Side-chain swaps in a minibinder against an MmpS family membrane protein

An arginine, set in a loop between an aspartate and a tyrosine, was the landmark of the site on this target, an MmpS family membrane protein from Pseudonocardiaceae.

Target sequence: MIKKTLSATVAVAAVAGLAACSNPTGKSWAITYEVTADSTASVTEISYGQSPDRYQDKVSQHKMDGPLGLPWKQDVIVSAGKDASVTATPSGAVTLSCRILLDKTKELAKASSPAPGKPVTCKHTTDS

Starting sequence of the 68-residue minibinder: QNYYTTEYYIYRARIERKLEEGNPEKAVKLAKEYKKKDNYKEFLIDAKNLFLFYYGEAGYYYFKQVFQ

Predicted complex (target, then binder):
Amino acid sequence: MIKKTLSATVAVAAVAGLAACSNPTGKSWAITYEVTADSTASVTEISYGQSPDRYQDKVSQHKMDGPLGLPWKQDVIVSAGKDASVTATPSGAVTLSCRILLDKTKELAKASSPAPGKPVTCKHTTDS
Amino acid sequence: QNYYTTEYYIYRARIERKLEEGNPEKAVKLAKEYKKKDNYKEFLIDAKNLFLFYYGEAGYYYFKQVFQ
Repeated sequence: MIKKTLSATVAVAAVAGLAACSNPTGKSWAITYEVTADSTASVTEISYGQSPDRYQDKVSQHKMDGPLGLPWKQDVIVSAGKDASVTATPSGAVTLSCRILLDKTKELAKASSPAPGKPVTCKHTTDS
Repeated sequence: QNYYTTEYYIYRARIERKLEEGNPEKAVKLAKEYKKKDNYKEFLIDAKNLFLFYYGEAGYYYFKQVFQ
């Protein structure tokens, strides 16, 4: 029985500078959008940016018509250097909050509605 | 026909991020989570190339030992 292990410390190589140049499909980011409310609520519309499943270096807006329940989450791909964005319109006089996460954990953006009943928008220009 | 789904690219992006951060063990765990998909063989070719890109021959060798 042969066991080979490579510790994380042995694999630390300074080759990060080549990532953007030699990656054949281009770099993209795993983005999660979240929309929540301060009370039981729904939204009449959510619009969010995502890159297509195809090899296009762009972001398109995808709109979902309500009523949609909260909390709401959506995982997408966003091409490097393009904007991740989400906008949600509440059904009633509630305050909405949104977040944009990288890798389901790192918060890239956070916002709340400017007033009850107003839409909330989160936007973040992703790194190249 | 649909080897390059949204989920494929989400996992690829997550793996790439972990390799860039210097966490190849987490990248391996993510690749193994993808194992049930019909396009797993294609996915592993991409993952292998990412390990090679970020860690050179050491990354390639590590990948081979883990996934054979």

All structures and binding effects were model predictions, and experiments might show something different. Each mutant was made from, and compared with, the best design up to that point, called the parent sequence.

The first swap, p.Ala13Gly, removed a methyl group from binder helix 1. The starting design had no reliable placement on the target, so the alanine's contacts were unknown. Applied to this design, the swap was predicted to disfavor binding and was dropped. The mutant could not be placed reliably either, though glycine's flexibility may have destabilized the helix.

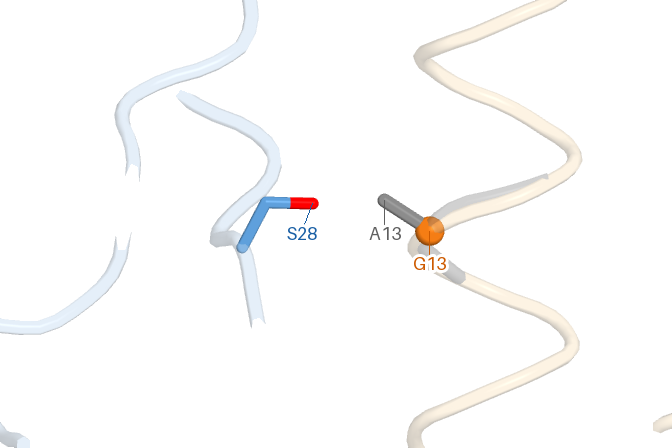
The p.Ala13Gly swap near target Ser28, with the old binder overlaid on the new pose, the old side chain gray, the new one orange and the target blue. The close-ups each come from a single predicted structure, whose polar contacts are dashed; a bond that most other predictions lack is treated as absent in the text.

In helix 3, p.Phe53Asn replaced an aromatic ring, also without assignable contacts, with a small amide. Here predicted binding held about steady, and the swap was not kept. The pose remained uncertain, leaving no contacts to interpret.

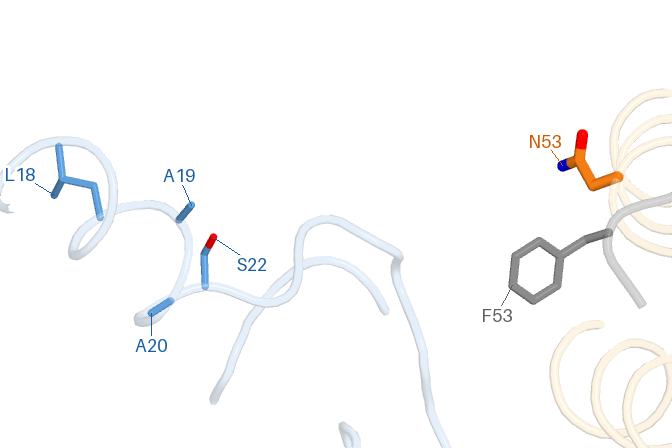
The p.Phe53Asn swap with target Leu18, Ala19, Ala20 and Ser22.

In helix 1, p.Tyr9Asn put the same amide in place of a tyrosine with no known partners. Against the starting design, it raised predicted affinity greatly, and this mutant became the parent sequence. The binder now had a defined pose, with Asn9 hydrogen bonding to target Arg54 and resting against target Ile77. A compact polar group probably fitted between loop and strand where the bulky ring could not.

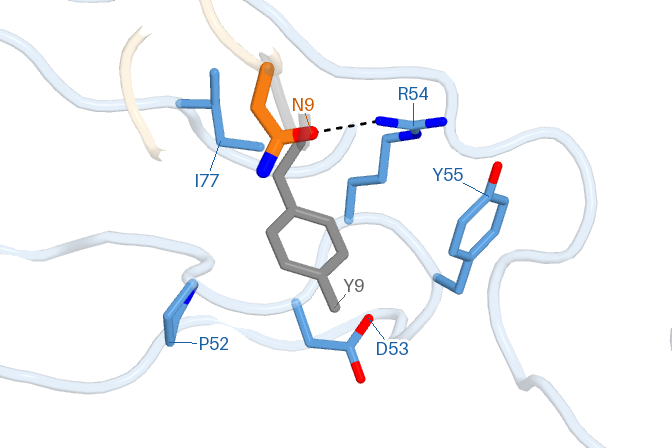
The p.Tyr9Asn swap with target Pro52, Asp53, Arg54, Tyr55 and Ile77.

The swap p.Phe53Tyr added a hydroxyl to a helix 3 ring that had no consistent target contact. The resulting binder was expected to bind about as tightly as the parent sequence, which was retained. The pose shifted and Tyr53 only grazed target Thr25, suggesting a peripheral position.

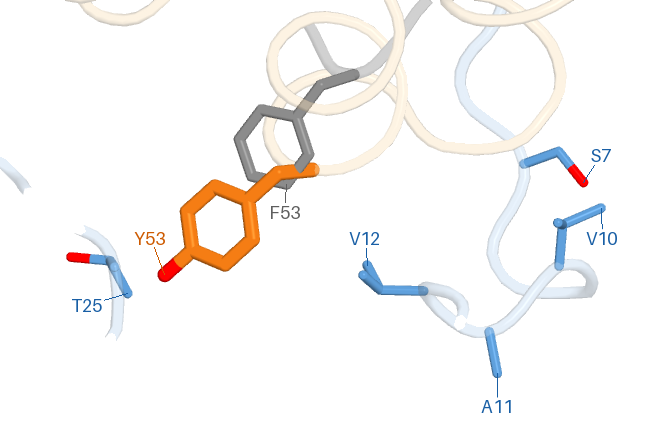
The p.Phe53Tyr swap with target Ser7, Val10, Ala11, Val12 and Thr25.

With p.Ile10Val, a helix 1 side chain lying against target strand residues Asp75, Val76 and Ile77 lost one carbon. When this was introduced, modelled binding was weakened, so isoleucine stayed. In a shifted pose, Val10 still met Val76 and Ile77 but not Asp75, and probably covered too little of the strand.

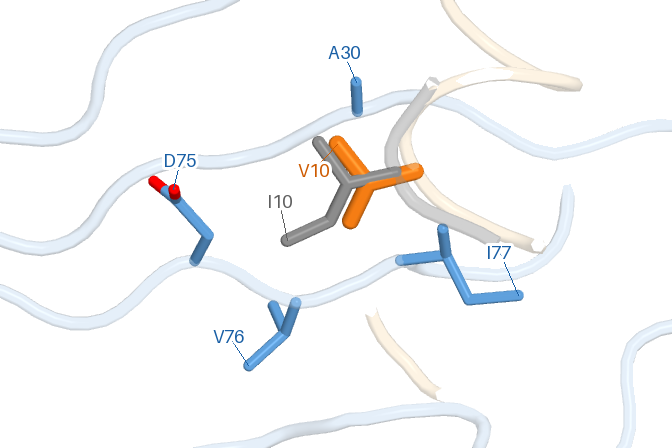
The p.Ile10Val swap with target Ala30, Asp75, Val76 and Ile77.

The mutant p.Arg12Phe replaced a helix 1 arginine that hydrogen bonded to the backbone of target Thr25 and lay against target Arg54, despite their like charges. Applied to the parent sequence, it was predicted to disfavor binding strongly and was discarded. Phe12 touched both residues but offered no hydrogen bond donor. The pose moved and binder Asn9 lost its bond to Arg54, so the cost probably reflected both missing bonds.

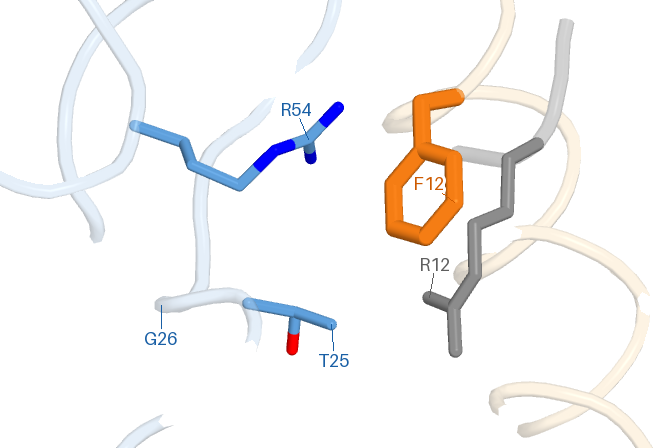
The p.Arg12Phe swap with target Thr25, Gly26 and Arg54.

Next, p.Arg12Tyr exchanged the same arginine, the partner of target Thr25 and Arg54, for a ring bearing a hydroxyl. Here computed binding fell sharply, and arginine stayed. Tyr12 kept only the Arg54 contact, and as the binder shifted, its Glu16 left target Lys27. The hydroxyl apparently could not reproduce the geometry of arginine's bond to the backbone.

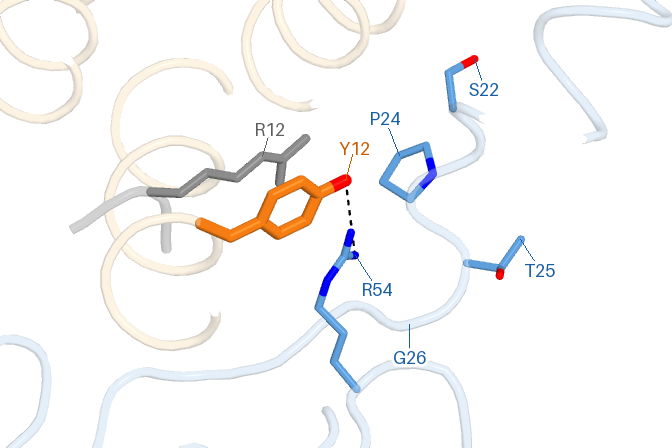
The p.Arg12Tyr swap with target Ser22, Pro24, Thr25, Gly26 and Arg54.

The swap p.Tyr8Lys put a positive charge in helix 1 where tyrosine had just brushed target Arg54. With the parent sequence as the baseline, it lowered predicted affinity and was set aside. Lys8 found no lasting partner. Binder Asn2 gained contacts with target Pro52 and Asp53, including a hydrogen bond to the Pro52 backbone, but binder Arg12 lost its bond to target Thr25. Another positive charge near Arg54 may have been unfavorable.

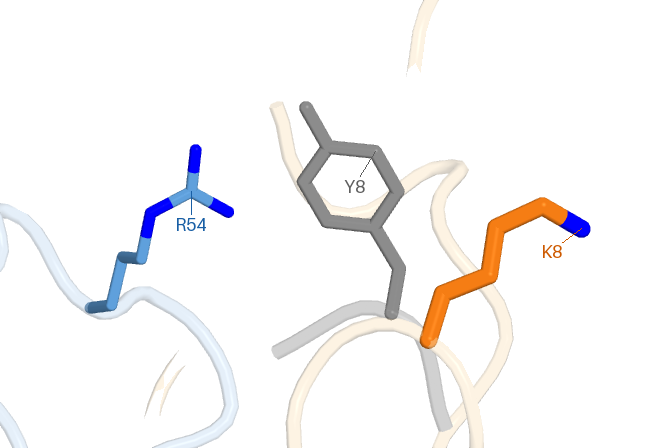
The p.Tyr8Lys swap with target Arg54.

In the loop before helix 1, p.Tyr4Gln replaced a ring that leaned on target Arg54. Following this swap, the binder was expected to bind about as tightly as before, and the parent sequence stood. Gln4 skimmed target Arg54 and Tyr55 in a shifted pose, so the ring's packing seemed dispensable.

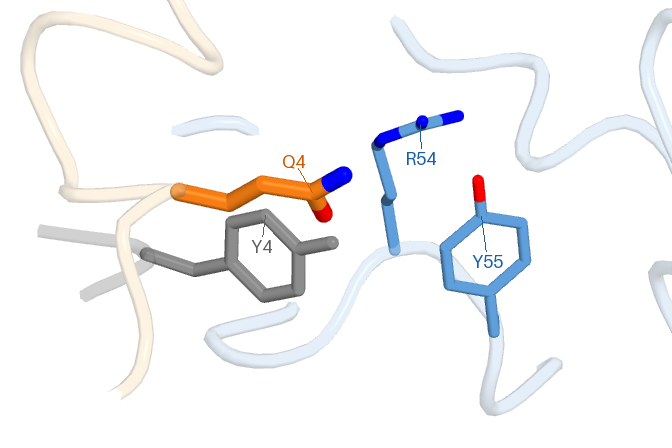
The p.Tyr4Gln swap with target Arg54 and Tyr55.

The mutant p.Arg12Gln had a neutral amide in place of the helix 1 arginine bonded to target Thr25. When it was introduced, predicted binding was greatly weakened, and it was not kept. Gln12 touched only target Arg54, which lost both its bond to binder Asn9 and its contact with binder Tyr4. The shifted pose let binder Glu16 hydrogen bond to target Asn23 and binder Phe53 meet target Ser22 and Pro24, without making up the loss. As with the aromatic swaps, arginine's reach and donor groups seemed to be what was missing.

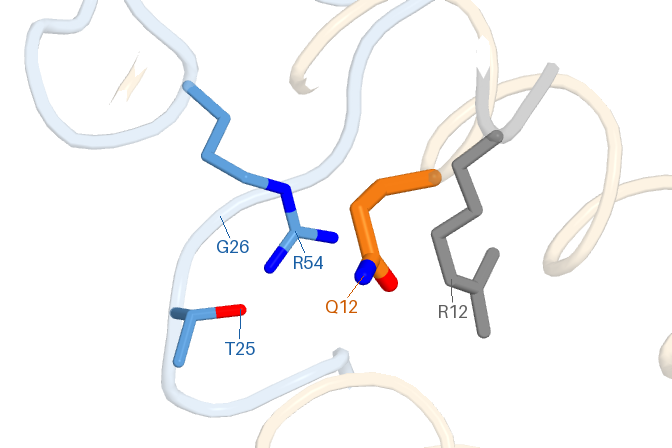
The p.Arg12Gln swap with target Thr25, Gly26 and Arg54.

Further along helix 1, p.Glu20Asp shortened an acid that formed a salt bridge with target Lys27. Applied to the parent sequence, it was roughly neutral for modelled binding and was not adopted. Asp20 kept the bridge, suggesting that either length served. Elsewhere, target Thr25 gained a hydrogen bond with binder Glu16 and contacts with binder Leu50 and Phe53, while binder Tyr4 left target Arg54.

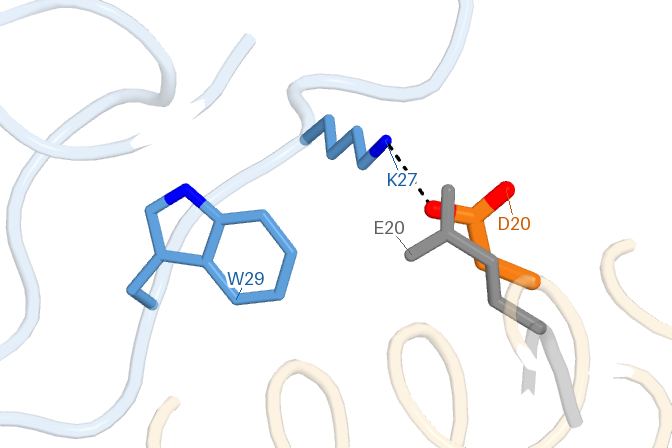
The p.Glu20Asp swap with target Lys27 and Trp29.

The swap p.Ala13Asp placed a carboxylate where a helix 1 methyl group nestled against target Trp29 and Ala30. Here predicted binding dropped steeply, so alanine stayed. The binder took a different pose, with Asp13 forming a salt bridge to target Lys27. The snug strand contact probably could not accommodate a larger, charged group.

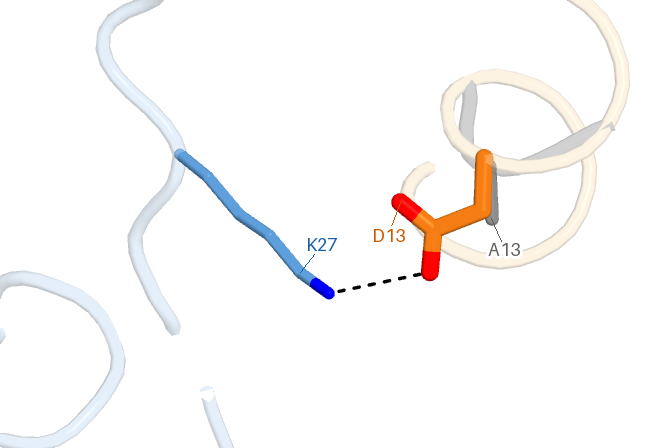
The p.Ala13Asp swap with target Lys27, the old binder overlaid on the new pose.

In helix 3, p.Tyr54Asp replaced a ring in marginal contact with target Lys27. Relative to the parent sequence, it lowered computed affinity and was dropped. Binder Asp54 had no stable partner, and the pose shifted. Target Arg54 gained a hydrogen bond to the backbone of binder Asn9 and a salt bridge with binder Glu16, which left Lys27. Binder Arg12 traded its bond to target Thr25 for one to target Tyr55, and binder Tyr4 left Arg54. The ring may have helped indirectly, by holding the original arrangement.

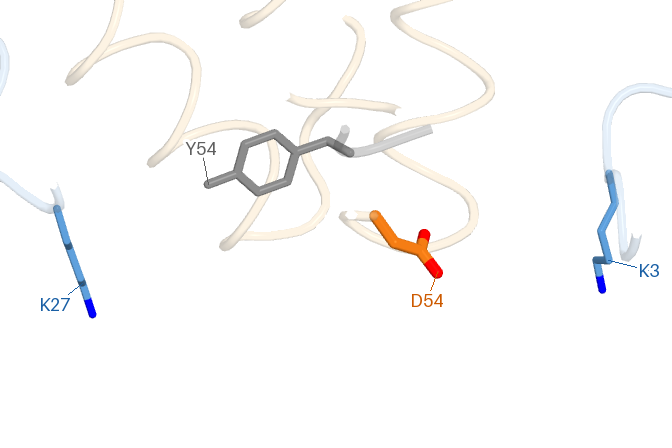
The p.Tyr54Asp swap with target Lys3 and Lys27.

With p.Asn9Ser, the helix 1 residue that bonded to target Arg54 and touched target Ile77 became shorter. The resulting binder was expected to bind far less tightly, and asparagine was retained. Ser9 still met Ile77 but made no bond to Arg54. As the pose moved, binder Tyr4 left Arg54 and binder Arg12 lost its bond to target Thr25. Serine was probably too short where tyrosine had been too large.

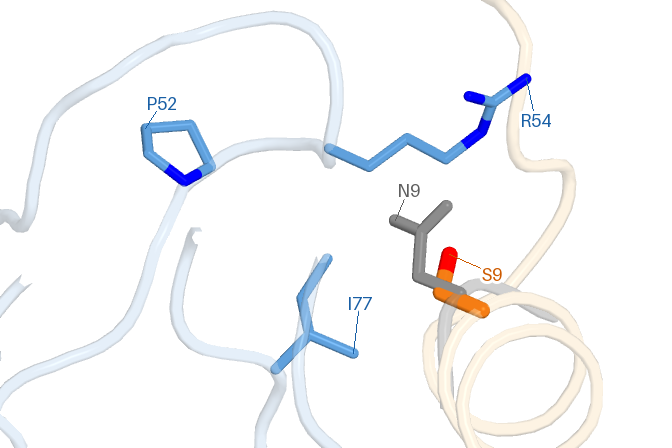
The p.Asn9Ser swap with target Pro52, Arg54 and Ile77.

The mutant p.Asp46Gln removed the charge from a helix 3 residue that formed a salt bridge with target Arg54. When it was introduced, modelled binding was much weakened, so aspartate stayed. Gln46 merely brushed target Tyr55, and binder Tyr4 lost contact with Arg54. The acid may have mattered especially because it offset the positive charge of target Arg54 so close to binder Arg12.

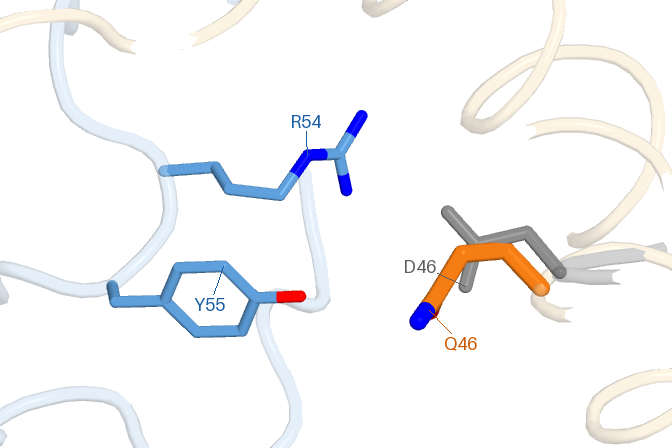
The p.Asp46Gln swap with target Arg54 and Tyr55.

The swap p.Glu16Asp took one methylene from a helix 1 side chain lying against target Lys27. Applied to the parent sequence, it was predicted to disfavor binding heavily and was discarded. Asp16 made no persistent contact, and in the shifted pose binder Arg12 lost its bond to target Thr25 and binder Ala13 left target Ala30. Aspartate's shorter reach and lower helix propensity may both have contributed.

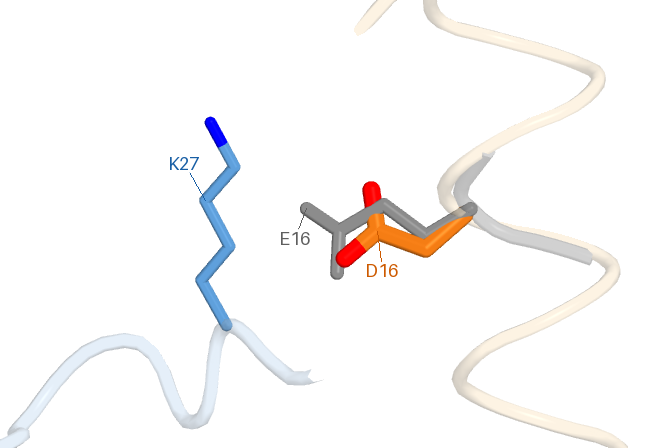
The p.Glu16Asp swap with target Lys27, the old binder overlaid on the new pose.

In helix 1, p.Arg14Lys exchanged an arginine resting on target Ala30 for another positive residue. Here predicted binding was lowered, and the swap was not kept. Lys14 touched target Ala30 and Asp103 without forming a salt bridge, while binder Ile10 lost contact with target Val76. Looser packing on that strand may have accounted for the decline.

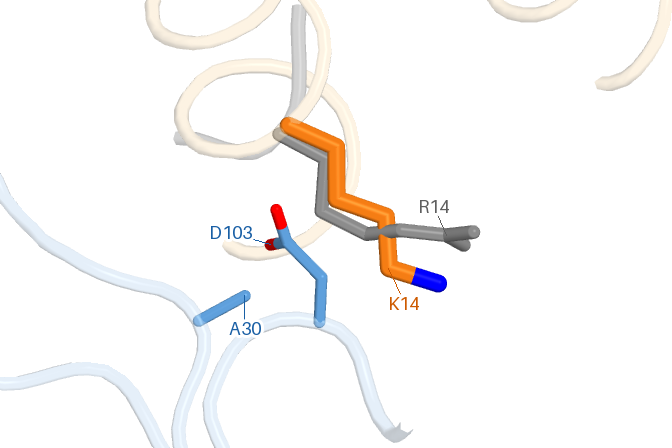
The p.Arg14Lys swap with target Ala30 and Asp103.

The swap p.Arg14Met gave the same position, beside target Ala30, a flexible nonpolar chain. With the parent sequence as the baseline, it raised predicted affinity and was carried forward. Met14 lay against target Ala30, Asp103 and Lys104. In the shifted pose, binder Ile10 also reached Ala30 and binder Asn2 hydrogen bonded to the backbone of target Pro52, while binder Tyr4 left target Arg54. Unlike arginine or lysine, methionine could presumably approach Lys104 without repulsion.

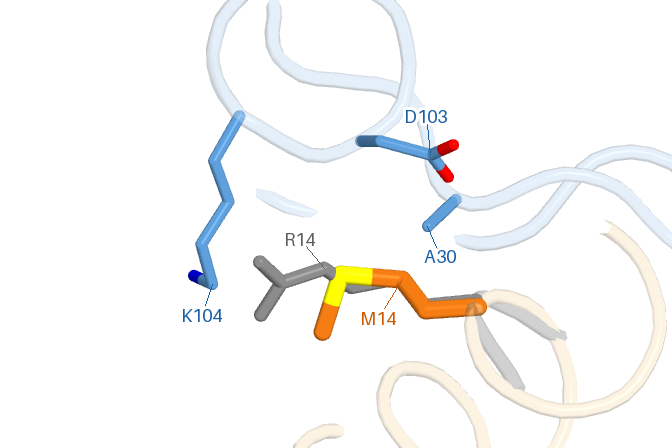
The p.Arg14Met swap with target Ala30, Asp103 and Lys104, the old binder overlaid on the new pose.

The best design overall combined p.Tyr9Asn and p.Arg14Met. It had a confidently modelled interface and was predicted to bind far better than the starting design.

Final sequence: QNYYTTEYNIYRAMIERKLEEGNPEKAVKLAKEYKKKDNYKEFLIDAKNLFLFYYGEAGYYYFKQVFQ

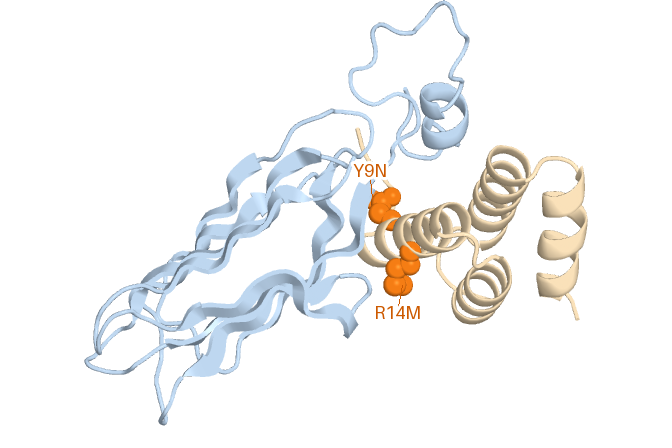
The final complex, with the target pale blue, the binder pale orange and the side chains changed by p.Tyr9Asn and p.Arg14Met as orange spheres.

The predictions favored a binder that surrounded target Arg54 with specific polar partners: Asn9 to hydrogen bond to it, Asp46 to pair with its charge, and Arg12 to lie alongside it while bonding to the backbone of target Thr25. Along the target's strands they favored nonpolar side chains on helix 1, namely a full-length Ile10, a small Ala13 and an uncharged Met14. Target Lys27 was best met by glutamate at binder position 16, with either acid at position 20. Binder Arg17, against target Trp29, and binder Asn2 also joined the interface but were never varied.

Binder positions 4 and 53 tolerated the swaps tried. The predictions disfavored tyrosine or serine at 9, an aromatic ring or glutamine at 12, glycine or aspartate at 13, shorter side chains at 10 and 16, positive charge at 8 and 14, a neutral amide at 46, and aspartate in place of binder Tyr54.